Nanobody substitutions against a PRC-barrel domain

A glutamate on one strand of the target offers a binder two handles, a negative charge and a stretch of backbone open to hydrogen bonding. The target is a PRC-barrel domain-containing protein from Myxococcota, possibly just one domain of it, and the binder is a nanobody. All structures and binding effects here are computed, and none has been measured in a laboratory.

Target sequence: MKQTSESLRGRTVIGSDGRLIGDITQLVIDDITWRIEAINVKLRKDVATHIGAGWSVFHAATVEIPTSKVQSVGDAVILAMTVDDLRQVLPDVTGPEPAVPLP

Starting nanobody: QVKLQQSGGGLVQPGGSLRLSCAASESGLRRFNMGWYRQAPGNQRELVATIYPGGETDYADSVKGRFTISRDNAKNTVYLQMNNLEPGDTAVYYCNLLLLSISGRFKNYWGQGTQVTVSS

Computed backbone of the complex, before any changes:
């Protein structure tokens, strides 16, 4: 099935657990092979918070997800991962670090 | 480690404008979530504005219509244009560059902060 980049932009992304993850915002293309390497997914606020954004950085964040983790493409894009799987592989980036101390 | 050089802060009267800059030593800002945060004395650091890899922007309600985030990928720089400043905007402003990927290591860089003071 052929898709256009515009038809995929804004497409809902759902985990294998049935949870809404976010929406596609961009396709990441390898400019040597011209293959689509990843999708950029803007996370829902609740998912970003659950993954470990806490009080700080991730009210809404975009995550690169390789196309090898896409299970199916239909009305929604289904990942071969749950939200808990995403949490386990993404680092906890809560809290901004202070400025680098001067010597 | 990537260095972030912040500039553009200072003292301004209410109703005035400032433009904050954050220049990165690393190219490829198109992949980063980029944001401006601020922290006033006694308060938690709060998100002010975000620009996503796809170019979409998002703002805190308190600054909508007054602040604009933008980027110049050729100069590896992110900006915050701040108009119609209020005393409540007084804070130290920090820029942040964040790359999240499930197939690689994350990158999370913070600037050292720049003071913005709005006083009558």
């Amino acid at each position: 099935m052929k898709q256009t980049s515009e038809s995929l932009r804004g497409r809902t992304v759902i985990g294998s657990d049935g949870r809404l993850i976010g929406d596609i915002t961009q396709l990441v293309i390898d400019d040597i092979t011209w293959r689509i390497e990843a999708i950029n997914v803007k996370l829902r606020k609740d998912v970003a918070t659950h993954i470990g954004a806490g009080w700080s950085v991730f009210h809404a964040a975009t995550v690169e997800i390789p196309t090898s983790k896409v299970q199916s493409v239909g009305d929604a894009v289904i990942l071969a991962m749950t939200v808990d799987d995403l949490r386990q592989v993404l680092p906890d980036v809560t809290g901004p670090e202070p400025a680098v101390p001067l010597p | 480690q990537v260095k972030l050089q912040q500039s553009g802060g200072g003292l301004v009267q209410p109703g005035g404008s400032l433009r904050l800059s954050c220049a990165a030593s690393e190219s490829g800002l198109r992949r980063f979530n980029m944001g401006w945060y601020r922290q006033a004395p006694g308060n938690q650091r709060e998100l002010v504005a975000t620009i996503y890899p796809g170019g979409e922007t998002d703002y805190a309600d308190s600054v909508k219509g007054r602040f604009t985030i933008s980027r110049d990928n050729a100069k590896n720089t992110v900006y915050l244009q701040m108009n119609n400043l209020e005393p409540g905007d007084t804070a130290v402003y920090y820029c942040n560059l964040l790359l999240l990927s499930i197939s690689g290591r994350f990158k999370n860089y913070w600037g050292q902060g720049t003071q913005v003071t709005v006083s009558s």

Residues are numbered sequentially along each chain, with no antibody numbering scheme. The glutamate is target E64. At the start, the binder's CDR1 and CDR3 loops both reach it, CDR2 lies by target K42, A60 and T62, and framework residues touch target loops. Every substitution is in the binder, and each round is compared with the parent, the best design up to that point.

Round 1. Binder G104 in CDR3 makes no lasting contact with the target. What does G104S do? Prediction: The variant is a better predicted binder and becomes the parent. S104 makes no lasting contact either, but binder N33 gains a hydrogen bond to target T62, and binder Y52 now meets target A61 and T62. Serine may restrict a flexible loop, though the contacts give no direct explanation.

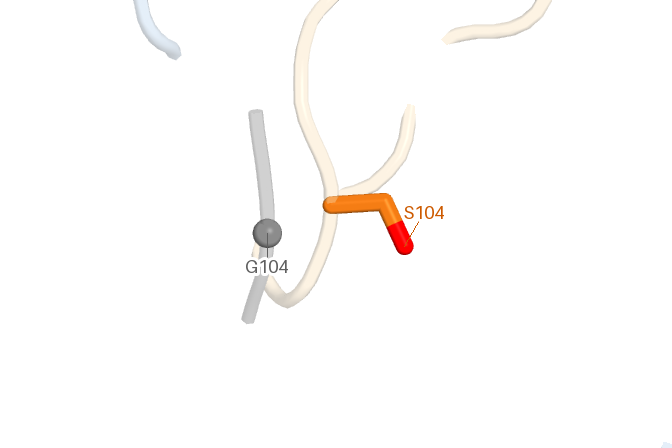
G104S, with no target residue near enough to draw; close-ups show the old side chain in gray, the new in orange and target residues in blue. Throughout, dashed lines are the polar contacts of just the one model drawn; the text goes by what most predictions agree on, which may be fewer bonds.

Round 2. Binder R31 in CDR1 forms a salt bridge with target E64. How does R31W fare? Prediction: It scores below the parent and is dropped. Tryptophan lies against target V28, and binder S101 gains a hydrogen bond to target E64, but these apparently cannot make up for the missing charge pair.

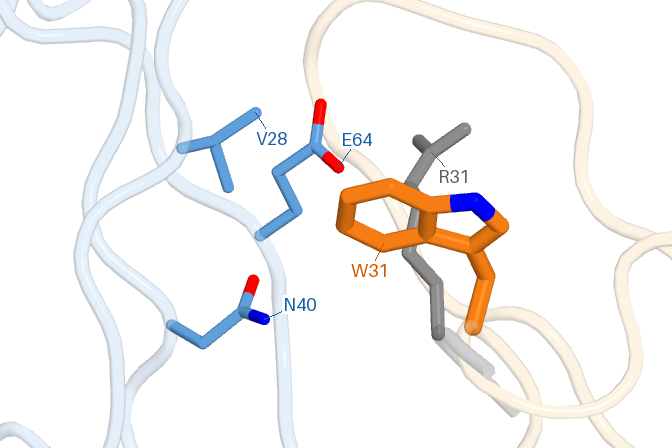
R31W with target V28, N40 and E64.

Round 3. In CDR3, binder L99 grazes target E64, while L100 and I102 bond to its backbone through their own. L100 also touches target F58 and V63, I102 meets target I65, P66, M81, L86, V89 and L90, and binder R105 has no regular partner. What follows from L99G, L100V, I102M and R105M together? Prediction: A large predicted loss leaves the parent in place. The variant cannot be placed reliably on the target. The backbone pairing may be disturbed, but no single substitution can be blamed.

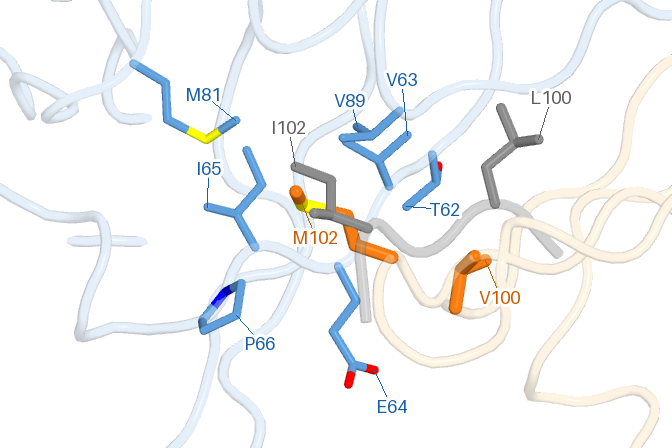
I102M and L100V with target V63, E64, I65, P66, M81 and V89.

Round 4. Binder I102 sits in the nonpolar patch that includes target I65, P66, M81 and V89. What is the effect of I102Y alone? Prediction: It scores level with the parent, which stays. Tyrosine keeps the backbone bond to target E64 and touches P66, K69, M81 and V89, giving up I65, L86 and L90. The patch seems open enough to take a ring without rewarding it.

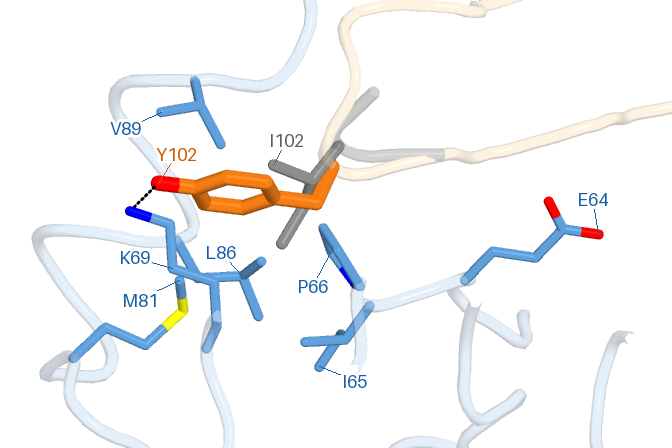
I102Y with target I65, P66, K69, M81, L86 and V89.

Round 5. Binder G54 in CDR2 brushes target Q26, and binder I102 still occupies the nonpolar patch. How do G54N and I102V compare? Prediction: The pair is predicted to bind more tightly and is carried forward. N54 rests against target Q26. V102 keeps the backbone bond and target I65, P66, M81 and V89, but no longer reaches L86 or L90. Valine suits an extended backbone and may be all the patch needs, though this round cannot divide the credit.

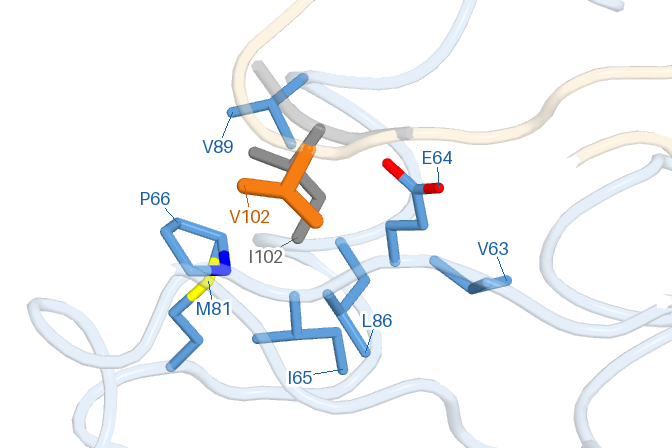
I102V with target E64, I65, P66, M81, L86 and V89.

Round 6. Binder F106 in CDR3 lies against target F58 and P91. What happens with F106A? Prediction: There is no appreciable change, and the parent is kept. Alanine only grazes target V93, and binder V102 loses touch with target V89. The ring's contacts appear to contribute little overall.

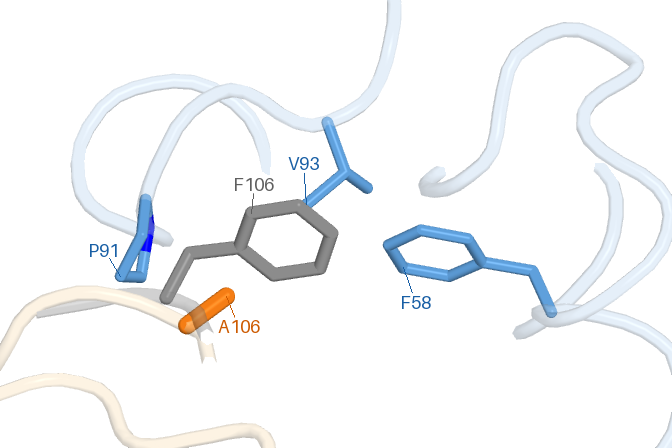
F106A with target F58, P91 and V93.

Round 7. Binder R31 pairs with the charge of target E64. What does R31I bring? Prediction: The variant is a far poorer predicted binder and is discarded. No trustworthy complex emerges. Isoleucine cannot form the salt bridge, which probably matters, although that does not explain why it fares worse than tryptophan.

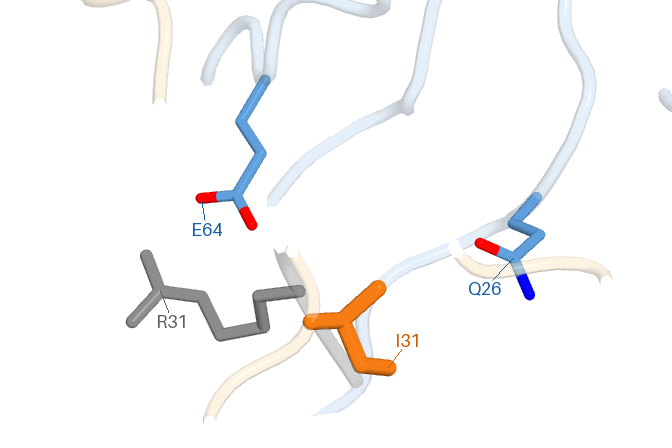
R31I, overlaid on the parent's pose, with target Q26 and E64.

Round 8. Binder Y52 in CDR2 covers target K42, A60 and A61. How does Y52D score? Prediction: It falls below the parent and is not kept. Aspartate forms a salt bridge with target K42 and a hydrogen bond to T62, yet the binder moves and its L100 leaves target F58. Covering this surface with a ring may be worth more than another charge near a lysine already paired with binder E56.

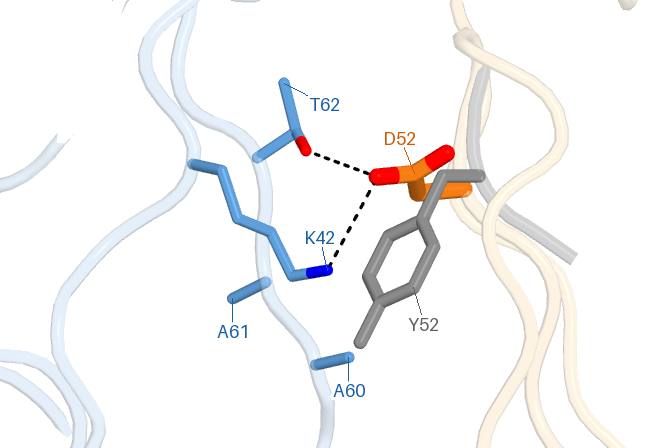
Y52D with target K42, A60, A61 and T62.

Round 9. In CDR3, binder N96 just reaches target V57, and binder F106 touches target F58 and P91. What do N96L and F106I do? Prediction: The result is a tie, so the parent stands. L96 meets target V57 and F58, and I106 meets target L90 and P91. The binder also repositions, breaking a salt bridge from its framework R45 to target E97, so gains and losses may cancel.

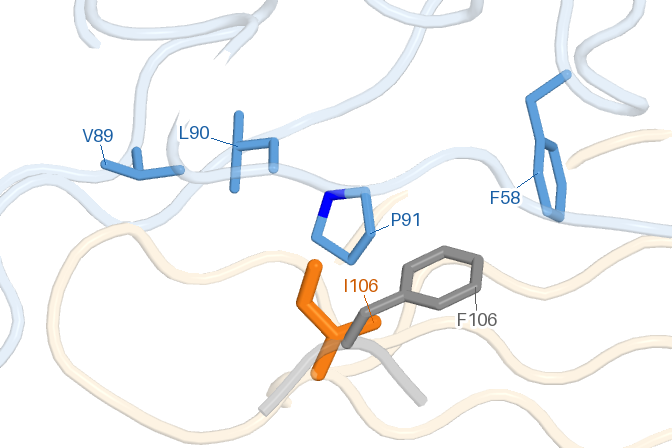
F106I with target F58, V89, L90 and P91.

Round 10. Binder R31 still holds its salt bridge to target E64. Where does R31L land? Prediction: It is predicted to bind more weakly and is set aside. Leucine finds no lasting partner, and binder L98 loses target V57. As with tryptophan and isoleucine, a nonpolar side chain seems a poor match for the target's carboxylate.

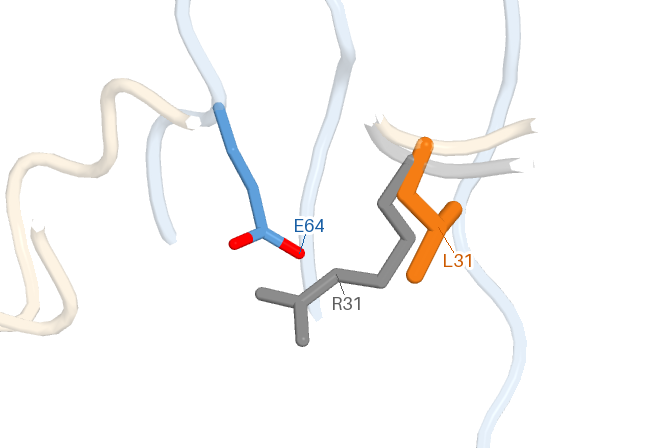
R31L with target E64.

Round 11. In CDR3, binder N96 skims target V57 and binder S101 lies against target E64. What comes of N96Y with S101P? Prediction: The pair scores far below the parent, which remains. The modelled placement is unreliable. Proline could distort the backbone between binder L100 and V102, which both bond to target E64, but the bulky tyrosine could also be responsible.

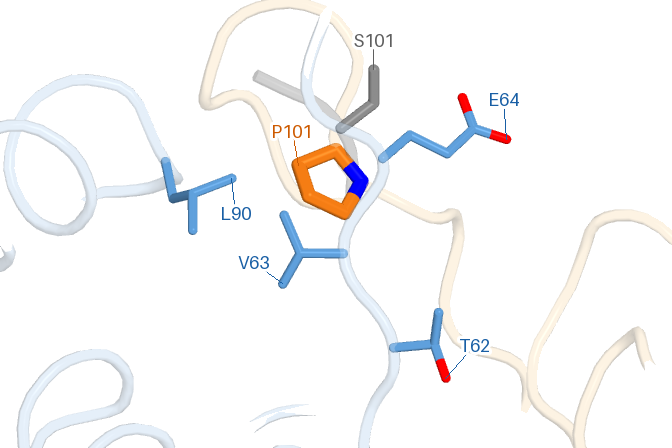
S101P, overlaid on the parent's pose, with target T62, V63, E64 and L90.

Round 12. Binder T50 in CDR2 touches target A60. What does T50M change? Prediction: Predicted binding is essentially unchanged, and the parent is retained. Methionine makes only slight contact with target A60. The binder settles differently, gaining contacts with target H59 and V93 while shedding others with V57 and F58, so the extra length seems to buy nothing.

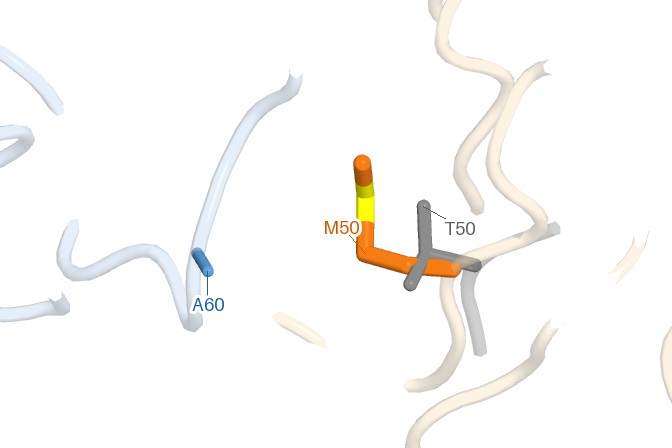
T50M with target A60.

Round 13. Binder R31 pairs with target E64, and binder D58 in CDR2 with target K42. Binder Y52 covers target K42, A60 and A61, and binder V102 fills the nonpolar patch. How do R31S, Y52N, D58E and V102A fare together? Prediction: They bring a large predicted loss and are rejected. The binder moves, and S31, N52 and E58 hydrogen-bond to target N40, the A60 backbone and H59, respectively. A102 keeps only its backbone bond. These polar contacts probably cannot replace the original salt bridges and nonpolar packing, though the individual costs are unknown.

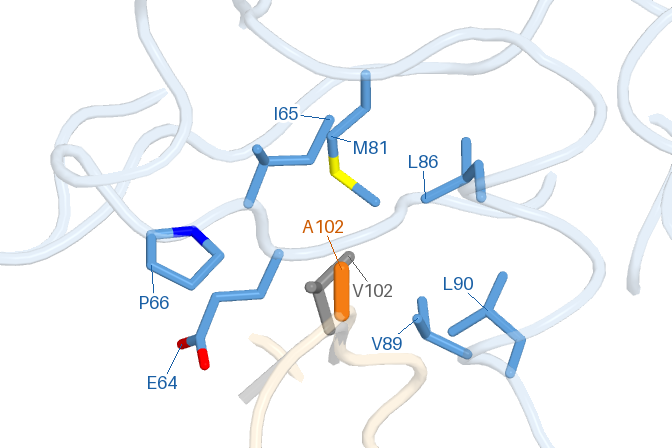
V102A with target E64, I65, P66, M81 and V89.

Round 14. Binder N33 in CDR1 touches target A61 and bonds to the T62 backbone, and binder L98 in CDR3 meets target V57. Binder Y52 lies over target K42, A60 and A61, and V102 in the nonpolar patch. What is the result of N33H, Y52P, L98Q and V102T? Prediction: The variant is predicted to bind far more weakly, and the parent stays. It has no dependable position on the target. Polar groups at nonpolar contacts and a proline in place of the aromatic ring are plausible causes, but they cannot be separated.

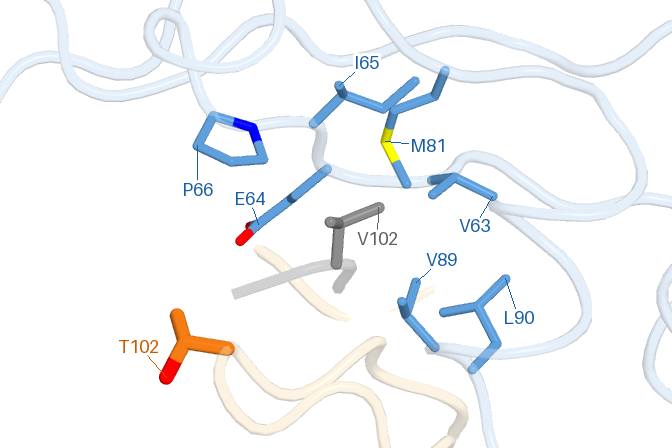
V102T, overlaid on the parent's pose, with target I65, P66, M81 and V89.

Round 15. Binder F32 in CDR1 has no regular target partner. Binder Y52 covers target K42, A60 and A61, binder E56 in CDR2 pairs with target K42, and binder F106 touches target F58 and P91. What do F32Y, Y52H, E56D and F106A yield? Prediction: The set gives a predicted gain and becomes the parent. H52 keeps tyrosine's contacts and adds a hydrogen bond to target T62, D56 keeps the salt bridge, A106 touches target P91, and Y32 remains unengaged. The binder shifts, bringing its framework W110 onto target G95 and P96. Histidine's polar ring may help, but the credit belongs to the group.

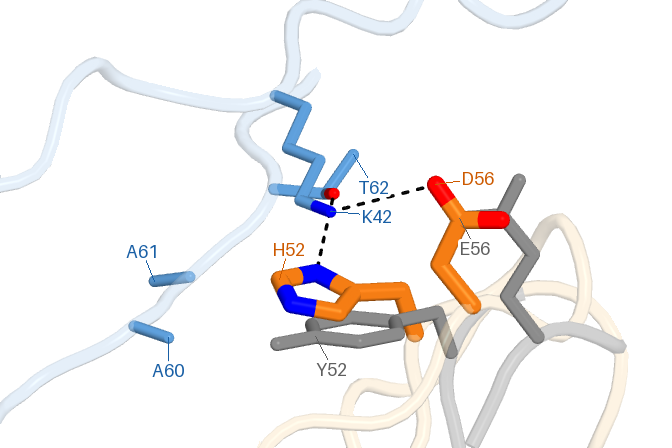
Y52H and E56D with target K42, A60, A61 and T62.

Round 16. Binder R31 pairs with target E64, and binder N33 touches target A61 and bonds to the T62 backbone. Binder L100 meets target V63, L90 and P91, and binder S103 in CDR3 rests on target P66. How do R31K, N33E, L100V and S103G compare? Prediction: This is a poorer predicted binder and goes no further. K31 and G103 make no lasting contact. E33 keeps the backbone bond but loses target A61, and V100 trades target P91 for V93. Lysine does not reproduce arginine's salt bridge here, a likely but unisolated cause.

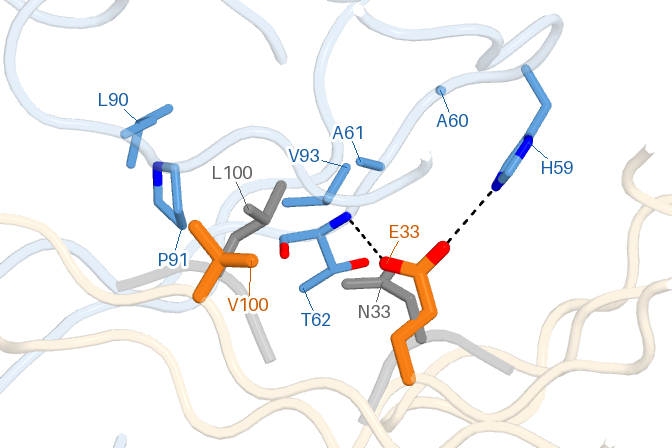
L100V and N33E with target A61, T62, L90, P91 and V93.

Round 17. Binder T50 grazes target A60, and binder D56 pairs with target K42. Binder S101 brushes target V63, E64 and L90, and binder S103 touches target P66. What follows from T50L, D56V, S101L and S103R? Prediction: The variant scores far below the parent and is dropped. Its placement is too uncertain to read contacts from. Valine cannot pair with the target's lysine, and the larger side chains may crowd the interface, but either explanation is a guess.

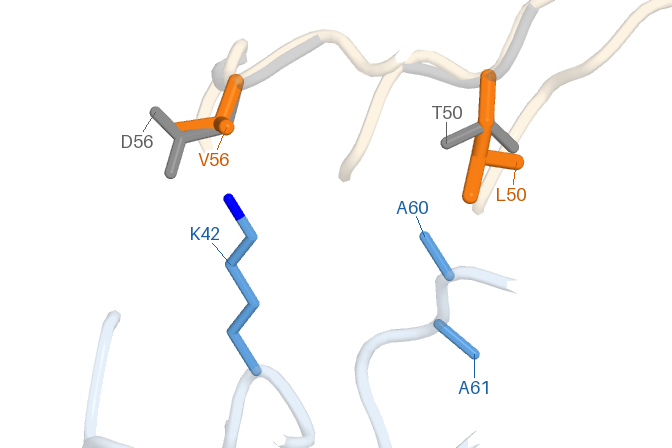
T50L and D56V, overlaid on the parent's pose, with target K42, A60 and A61.

Round 18. Binder N54 lies against target T25 and Q26. What does the reversion N54G do? Prediction: It makes no real difference, and N54 stays. Glycine hydrogen-bonds to target Q26 through its backbone. The asparagine side chain thus seems dispensable, hinting that I102V mattered more in round 5, although the surrounding sequence has since changed.

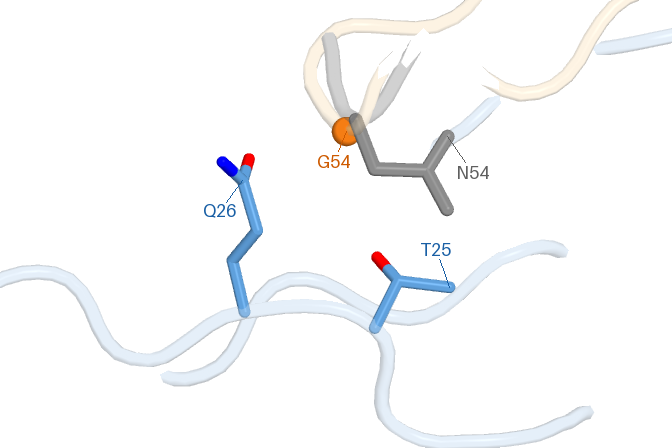
N54G with target T25 and Q26.

Round 19. Binder S101 lightly touches target V63, E64 and L90. How does S101H fare? Prediction: It comes out even with the parent, which is kept. Histidine rests against target E64 and P66, while binder S103 loses its own contact with P66. One contact may simply replace another.

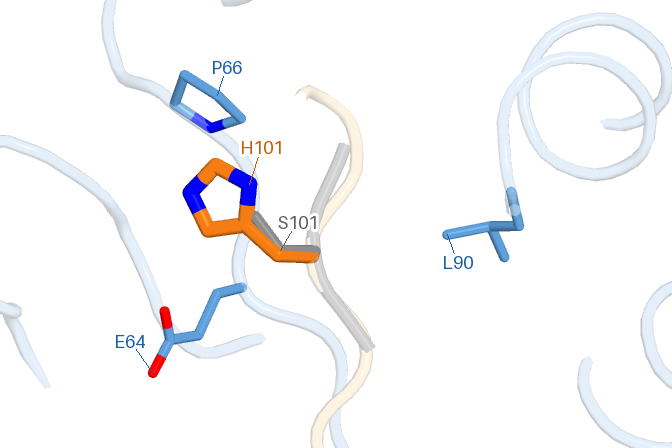
S101H with target E64, P66 and L90.

The best design overall comes from round 15 and carries F32Y, Y52H, G54N, E56D, I102V, G104S and F106A. It is a far better predicted binder than the starting nanobody, and its interface is modelled with confidence.

Final nanobody: QVKLQQSGGGLVQPGGSLRLSCAASESGLRRYNMGWYRQAPGNQRELVATIHPNGDTDYADSVKGRFTISRDNAKNTVYLQMNNLEPGDTAVYYCNLLLLSVSSRAKNYWGQGTQVTVSS

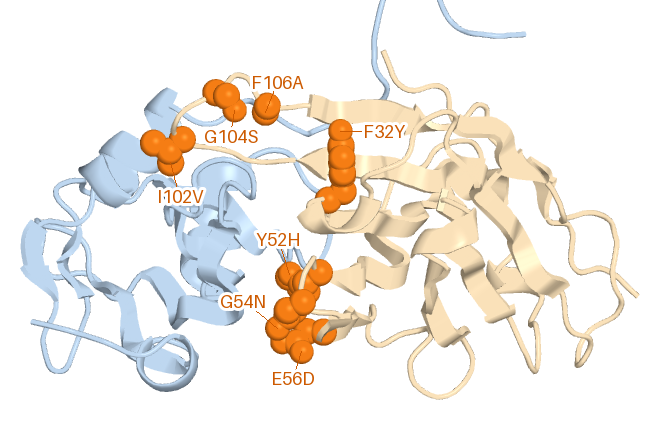
The whole final complex, with the target in pale blue, the binder in pale orange and side chains that differ from the start as orange spheres.

The predictions favor a binder that engages target E64 through both its charge and its backbone. Arginine at binder position 31 supplies the salt bridge, and every variant that replaces it scores lower. Binder L100 and V102 supply the backbone bonds, with leucine against target V63, L90 and P91 and valine in the patch of target I65, P66, M81 and V89. Position 102 appears to suit a medium-sized nonpolar side chain, and a larger ring brings no predicted gain.

Around target K42, A60, A61 and T62, the predictions favor a ring at binder position 52, histidine in the best design, an acid at 56 to pair with the lysine, and asparagine at 33 to bond to the T62 backbone. Binder positions 50, 54, 101 and 106 each accept a single substitution with little predicted effect.

The clearest things to avoid are a nonpolar residue at binder position 31 and aspartate at 52. Proline at 52 or 101, alanine or threonine at 102, and valine at 56 are also suspect, though each appears only alongside other substitutions.